Nanobody variants against a Neisseriaceae helix-turn-helix regulator

The starting design is a nanobody that sits against the helices and adjoining loops of a helix-turn-helix transcriptional regulator from Neisseriaceae.

Target sequence: MKINEKIKWIRERSGLSQEGMAEKLGLATSTYSKMEQGRINISLQRLEKIASILGMNTVDLLENGGHLVCLVSENNSSNYYGVSAELSAELERYKLMLQHKDELIEKQRELLEQQKRELAALNEIIALMKGRSS

Starting nanobody: QVQLQESGGGLVQAGGSLRLSCAASGSDLRILIADWDRQAPGKQRELVATIMHHGRINYADSVKGRFTISRDNAKNTVYLQMNSLKPEDTAVYYCNAFIRSGGHPAGLYWGQGTQVTVSS

Predicted complex (target, then binder):
Amino acid sequence: MKINEKIKWIRERSGLSQEGMAEKLGLATSTYSKMEQGRINISLQRLEKIASILGMNTVDLLENGGHLVCLVSENNSSNYYGVSAELSAELERYKLMLQHKDELIEKQRELLEQQKRELAALNEIIALMKGRSS
Amino acid sequence: QVQLQESGGGLVQAGGSLRLSCAASGSDLRILIADWDRQAPGKQRELVATIMHHGRINYADSVKGRFTISRDNAKNTVYLQMNSLKPEDTAVYYCNAFIRSGGHPAGLYWGQGTQVTVSS
Repeated sequence: MKINEKIKWIRERSGLSQEGMAEKLGLATSTYSKMEQGRINISLQRLEKIASILGMNTVDLLENGGHLVCLVSENNSSNYYGVSAELSAELERYKLMLQHKDELIEKQRELLEQQKRELAALNEIIALMKGRSS
Repeated sequence: QVQLQESGGGLVQAGGSLRLSCAASGSDLRILIADWDRQAPGKQRELVATIMHHGRINYADSVKGRFTISRDNAKNTVYLQMNSLKPEDTAVYYCNAFIRSGGHPAGLYWGQGTQVTVSS
């Protein structure tokens, strides 16, 4: 689902008009309307302002690509909003890195569950061997 | 994969009550926003009630004081309690939700609808 579509859906549920939203962003209503239509791009800085106005985390407004992406650095919170093209490319690299780490965490969780089952089976064998000797 | 399932619709006499349920199935879910829409035959789809992540609730003027939206986060379920039902409340009711699932950005999901018919 595209960023502009998410913003529109959430704005409508929040009871905010396009005019009200544009006012809070310091934009002309026509400029904001074009953002919702996907006709102009939404910068990261502007997306963070939109998220704040809507009461949402910026990360949840991102396009769904089958991975978790964190655009906002928790360690510095709001200081990264003036994004250059180079910074946008770096942010995309971090998105991919987080996706990879989420995949690794899921695989580790699966392995842990398998190891728990194996430990349970071995403990049962040990218990049988001890019961036999008694 | 996240799925929404509505239930609780049916036929009821005017003045009666129904409770609609919308259960989200899937692993590691968090419902961020949920709403109920309705669509009567030949009419446009109308937003009925919304519950936001931090508990803010909005209702359409036509249902204020009669309908109550709520949610149970432990069950990943959203409810619409409908009291003092009128024939004009007759419609298909749809649950929509903005849901974070696992490590993915939140997505919008919607159910197939449940019929509510209010007889005079």

All structures and outcomes here come from computation, and none is measured. Numbering is sequential along each chain and follows no antibody scheme.

The binder's L32 and I33 in CDR1, with F98 and L108 in CDR3, cover a largely hydrophobic patch around target M1, W9, I10 and M56. Binder D35 forms a salt bridge with target R13, which also meets T50, M52 and N58 of CDR2. In CDR3, R100 pairs with target D60, while the backbone of P105 and A106 hydrogen-bonds to target N64, K6 and D60.

The first variant, H104E with L108V, is a better predicted binder than the start. H104 has no stable partner, whereas the glutamate grazes target N64 and G65. Valine keeps leucine's contacts with target M1 and W9, so a smaller hydrophobic group seems sufficient there. These modest changes do not clearly explain the gain. Both mutations are carried forward.

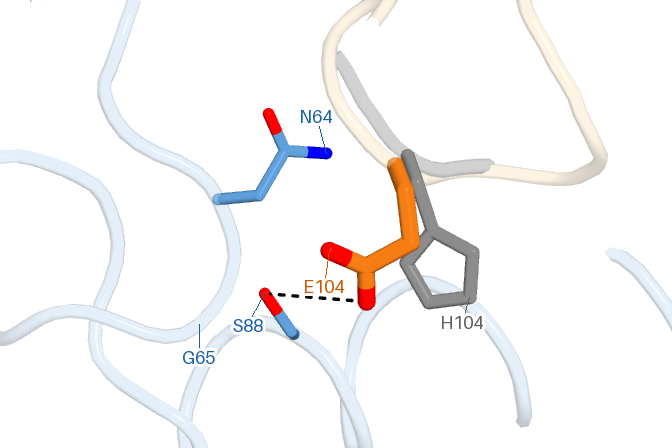
H104E near target N64 and G65, with the old binder laid onto the new pose, the old side chain gray, the new one orange and target residues blue. Throughout, dashed lines are the polar contacts of just the one model drawn; the description keeps to bonds found in a majority of the models.

R100N with P105Y is predicted to weaken binding relative to the best design so far. Asparagine reduces the salt bridge with target D60 to a neutral hydrogen bond. Tyrosine lies against target V59 and N64, giving up proline's contacts with D60 and L62 and its backbone bond to N64. Binder A106 also loses its backbone bond to D60, so a looser hold on that aspartate may contribute.

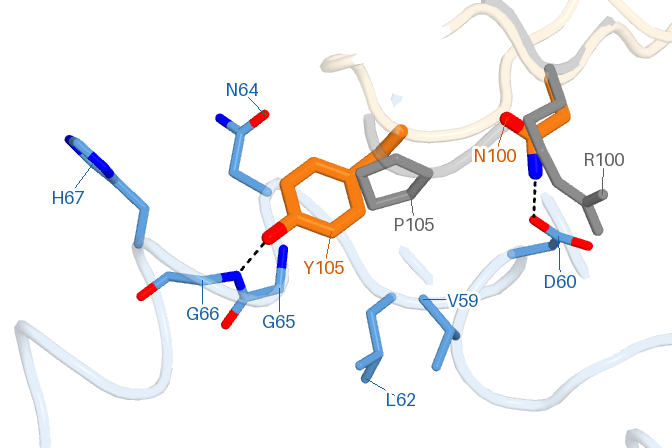
P105Y and R100N with target V59, D60, L62 and N64.

Pairing I33F with N96T gives a large predicted loss. Beforehand, I33 nestles among target W9, I10, R13 and M56, and N96 only brushes W9. The variant cannot be placed reliably. A phenyl ring may be too bulky for this site, though the threonine could share responsibility.

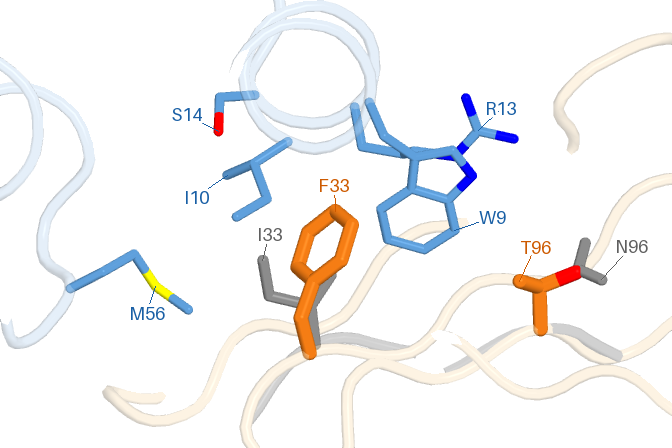
I33F and N96T with target W9, I10, R13 and M56.

With F98L and A106V, predicted binding is weaker. Phenylalanine spans target K6, W9, I10, M56 and D60, but leucine reaches only W9 and I10. V106 keeps the backbone bond to target K6 and bonds to E63 in place of D60. The nanobody shifts, and its P105 loses its contacts. Reduced coverage at 98 and crowding at 106 are both plausible causes.

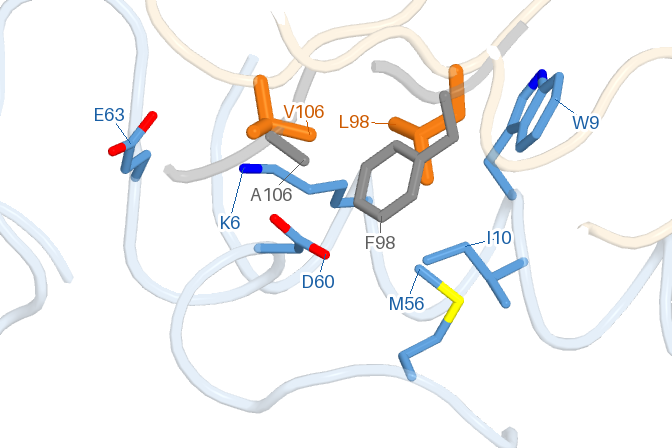
F98L and A106V with target K6, W9, I10, M56, D60 and E63.

The T50I and E104N variant is a poorer predicted binder. Isoleucine rests on target R13 as threonine does, but has no hydroxyl to offer. Asparagine removes a negative charge and remains only marginally in touch with target N64. Binder A106 loses its backbone bond to target D60, although contacts at the mutated sites explain little.

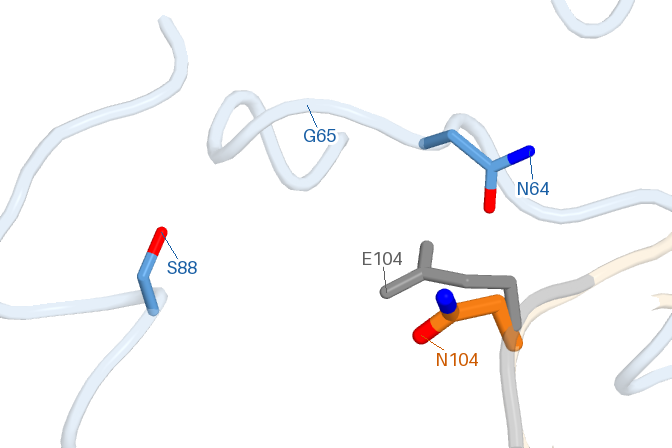
E104N near target N64, G65 and S88.

D35Q with A97L is predicted to be highly damaging. D35 forms the salt bridge with target R13, which neutral glutamine cannot reproduce, and leucine adds bulk where A97 just reaches target W9. Either could disrupt the interface, but there is no dependable pose to distinguish them.

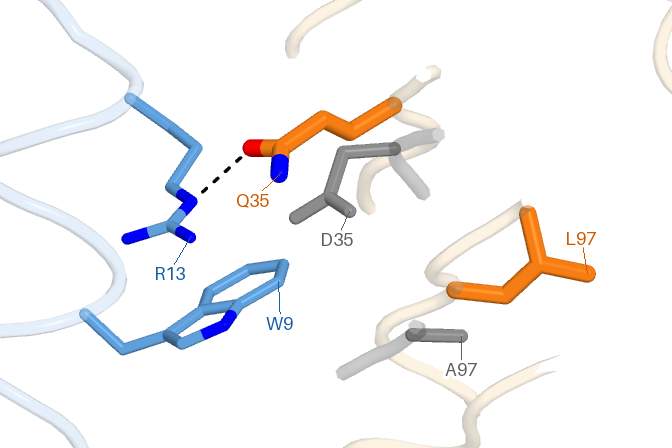
D35Q and A97L with target W9 and R13.

L29V with I33V is predicted to strengthen binding. Position 29 has no lasting target contact before or after. V33 keeps target W9 and M56 while releasing I10 and R13. Elsewhere, binder T50 gains a hydrogen bond to the R13 backbone, and binder D28 and R30 reach target Q99 and D102, while binder P105 loses its contacts. The smaller side chains may let the nanobody settle differently. Both mutations join the best design so far.

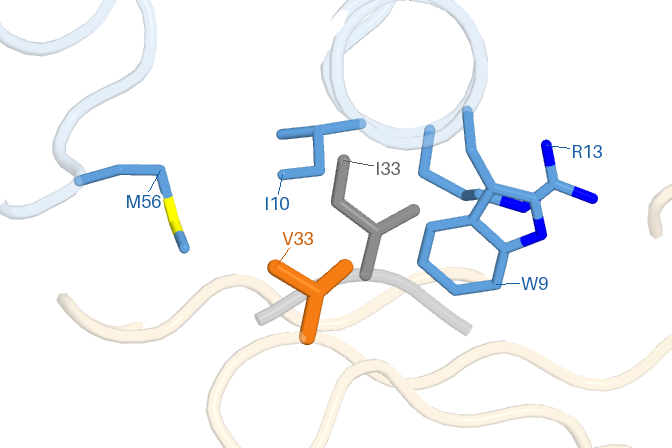
I33V among target W9, I10, R13 and M56.

Combining A106L and V108T makes a much poorer predicted binder. A106 lies against target D60 with its backbone bonded to K6, and V108 covers target M1 and W9. The variant's placement is uncertain. Leucine may crowd the close approach of the loop, while threonine puts a hydroxyl where a methyl served a hydrophobic patch.

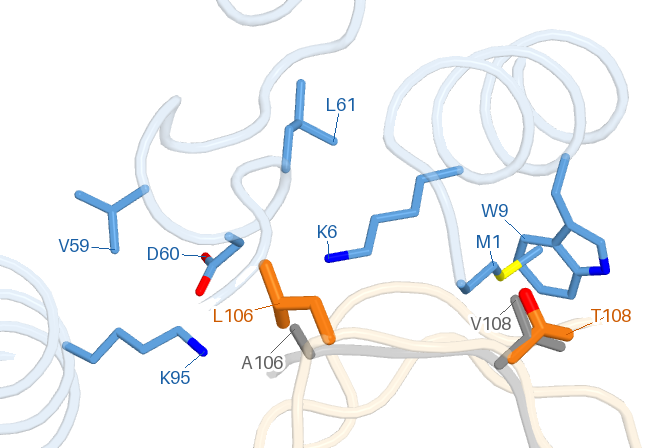
A106L and V108T laid onto the earlier design's pose, near target M1, K6, W9 and D60.

For V33T with A97G, predicted binding is far weaker. Threonine retains target W9 but loses M56, and glycine, like alanine, only skims W9. Binder P105 and A106 regain some contacts around target D60, while bonds to target K95 and Q99 disappear. Polarity at 33 may suit the patch poorly, and glycine may loosen the base of CDR3.

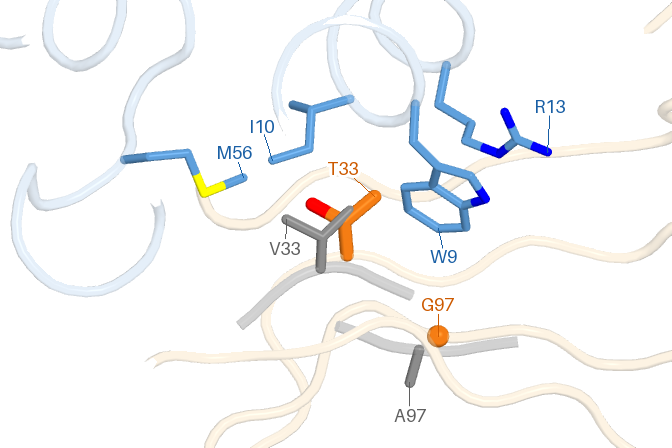
V33T and A97G with target W9, I10, R13 and M56.

L32T alone brings a large predicted loss. Leucine rests against target M56 and D60, whereas threonine scarcely reaches M56. Binder V33 also loses M56, and binder F98 loses target W9. The longer nonpolar side chain probably supports the surrounding hydrophobic cluster as well as making its own contacts.

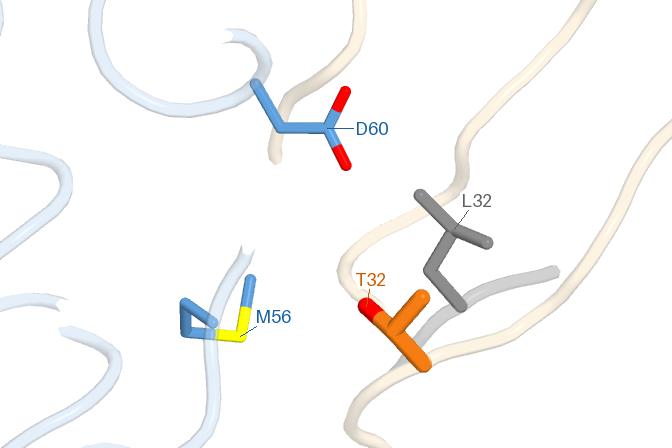
L32T beside target M56 and D60.

H54V together with R100K is predicted to weaken binding. In CDR2, valine cannot make histidine's hydrogen bond to the backbone of target G55. Lysine preserves the salt bridge with target D60 but loses arginine's bridge to target D102 and contact with Q99, and the nanobody moves. Arginine's broader charged group may matter, though its effect cannot be separated from that of H54V.

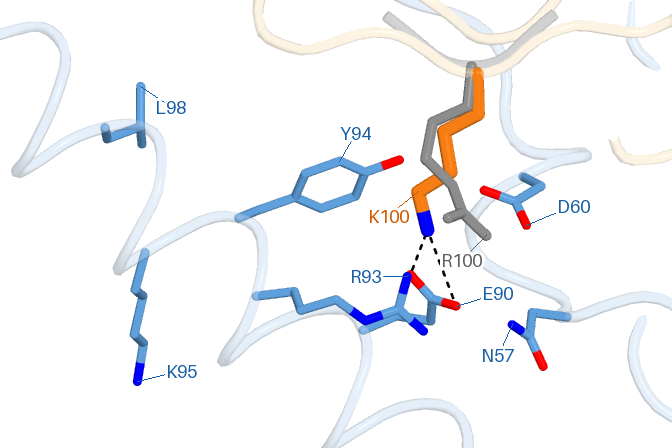
R100K with target N57, D60, K95 and L98.

G107N on its own is predicted to be advantageous. Glycine has no steady partner, while asparagine lies against target N64. Binder P105 recovers its contacts with target D60 and L62 and its backbone bond to N64. Better seating of CDR3 appears to outweigh the contacts that binder D28, R30 and L32 lose with target Q99, D102 and M56. The mutation is kept.

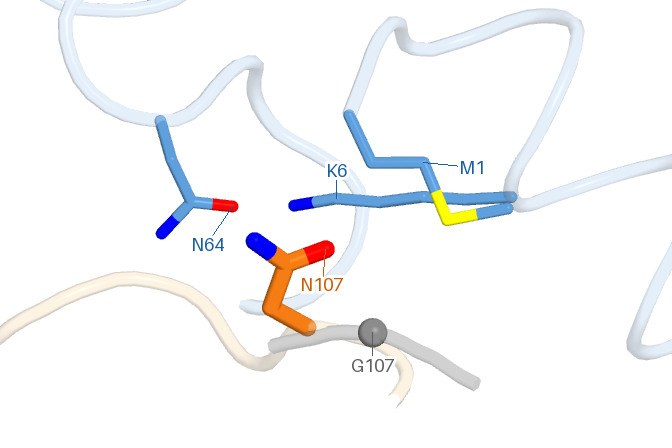
G107N with target M1, K6 and N64.

A106K is predicted to weaken binding greatly. In the best design so far, alanine bonds through its backbone to target K6 and D60, including a bond between the two main chains at D60. With lysine, no trustworthy pose emerges. So close an approach probably leaves little room for a long side chain, and positive charge near target K6 may add repulsion.

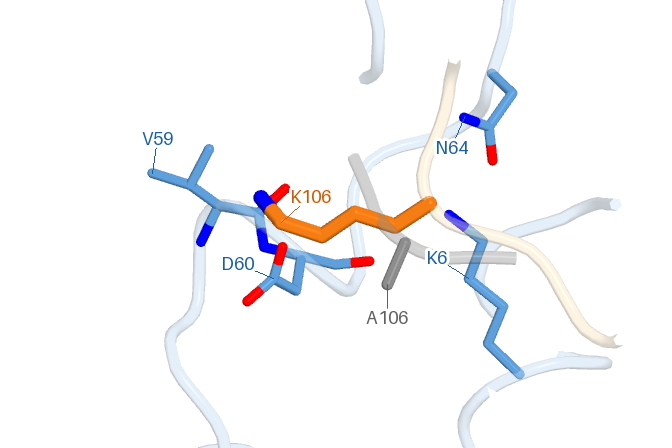
A106K laid onto the earlier design's pose, near target K6, V59, D60 and N64.

L32H with A106Y yields a far poorer predicted binder. Both original residues touch target D60, and the new contacts cannot be modelled with confidence. A more polar residue at 32 and a larger one at 106 echo L32T and A106K, so either could account for the result.

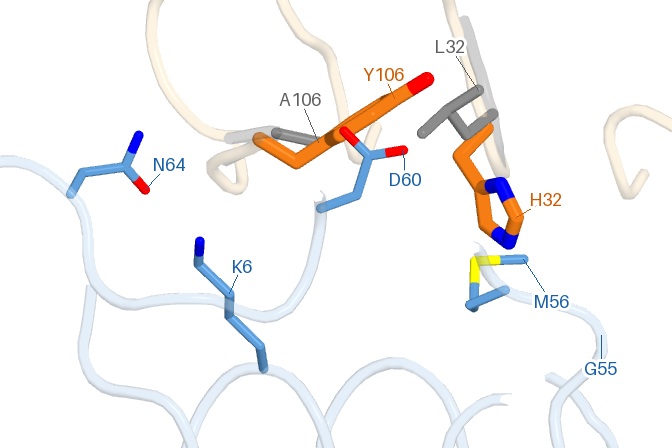
A106Y and L32H laid onto the earlier design's pose, near target K6, M56 and D60.

D35E with P105R is predicted to be very damaging. Glutamate keeps the salt bridge with target R13 and adds contact with W9. Arginine retains target L62 and N64 and bonds to the E63 backbone, but leaves D60. Meanwhile, binder A106 loses its backbone bonds to D60, and binder V33 loses target M56. The longer side chains may make their new contacts at the expense of more valuable ones.

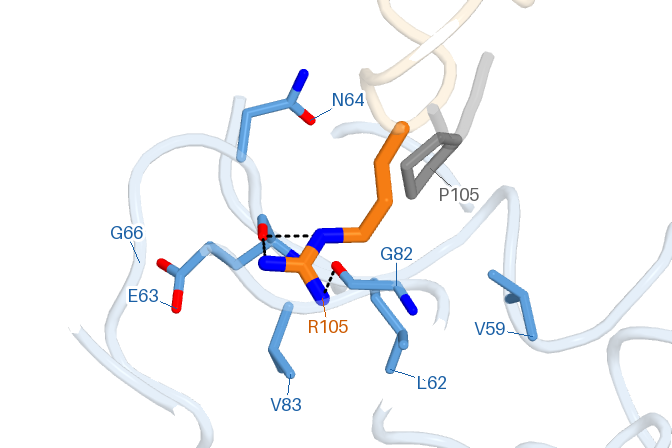
P105R with target V59, L62, E63 and N64.

The best design overall carries L29V, I33V, H104E, G107N and L108V. It is a far better predicted binder than the start, and its interface is modelled with moderate confidence.

Final nanobody: QVQLQESGGGLVQAGGSLRLSCAASGSDVRILVADWDRQAPGKQRELVATIMHHGRINYADSVKGRFTISRDNAKNTVYLQMNSLKPEDTAVYYCNAFIRSGGEPANVYWGQGTQVTVSS

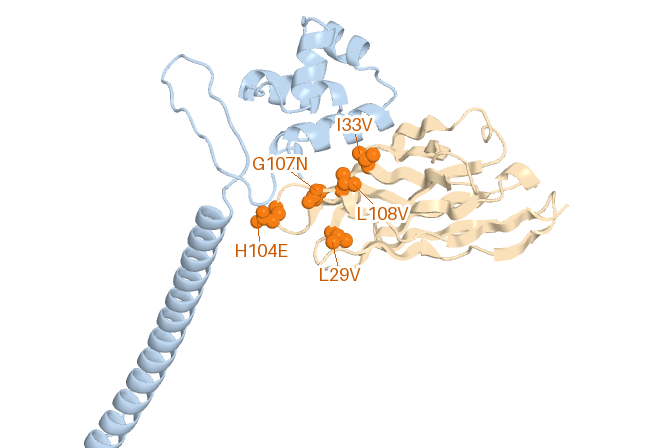
The whole final complex, with the target pale blue, the binder pale orange and side chains that differ from the start as orange spheres.

The predictions favor a binder that covers target M1, W9, I10 and M56 with well-sized nonpolar groups: a broad aromatic at 98 and compact valines at 33 and 108, supported by leucine at 32. They favor charge partners on either side, aspartate at 35 for target R13 and arginine at 100 for target D60, with binder T50 and N58 hydrogen-bonding to the R13 backbone. In CDR3, proline at 105, alanine at 106 and asparagine at 107 hold the loop against target K6, D60, L62 and N64.

The clearest things to avoid, each supported by a single mutation, are a short polar residue at 32 and a long charged one at 106, where every larger replacement accompanies a predicted loss. Paired mutations argue more tentatively against bulk or polarity at 33, a smaller residue at 98, and replacing binder D35, R100 or P105, even when the charge is preserved.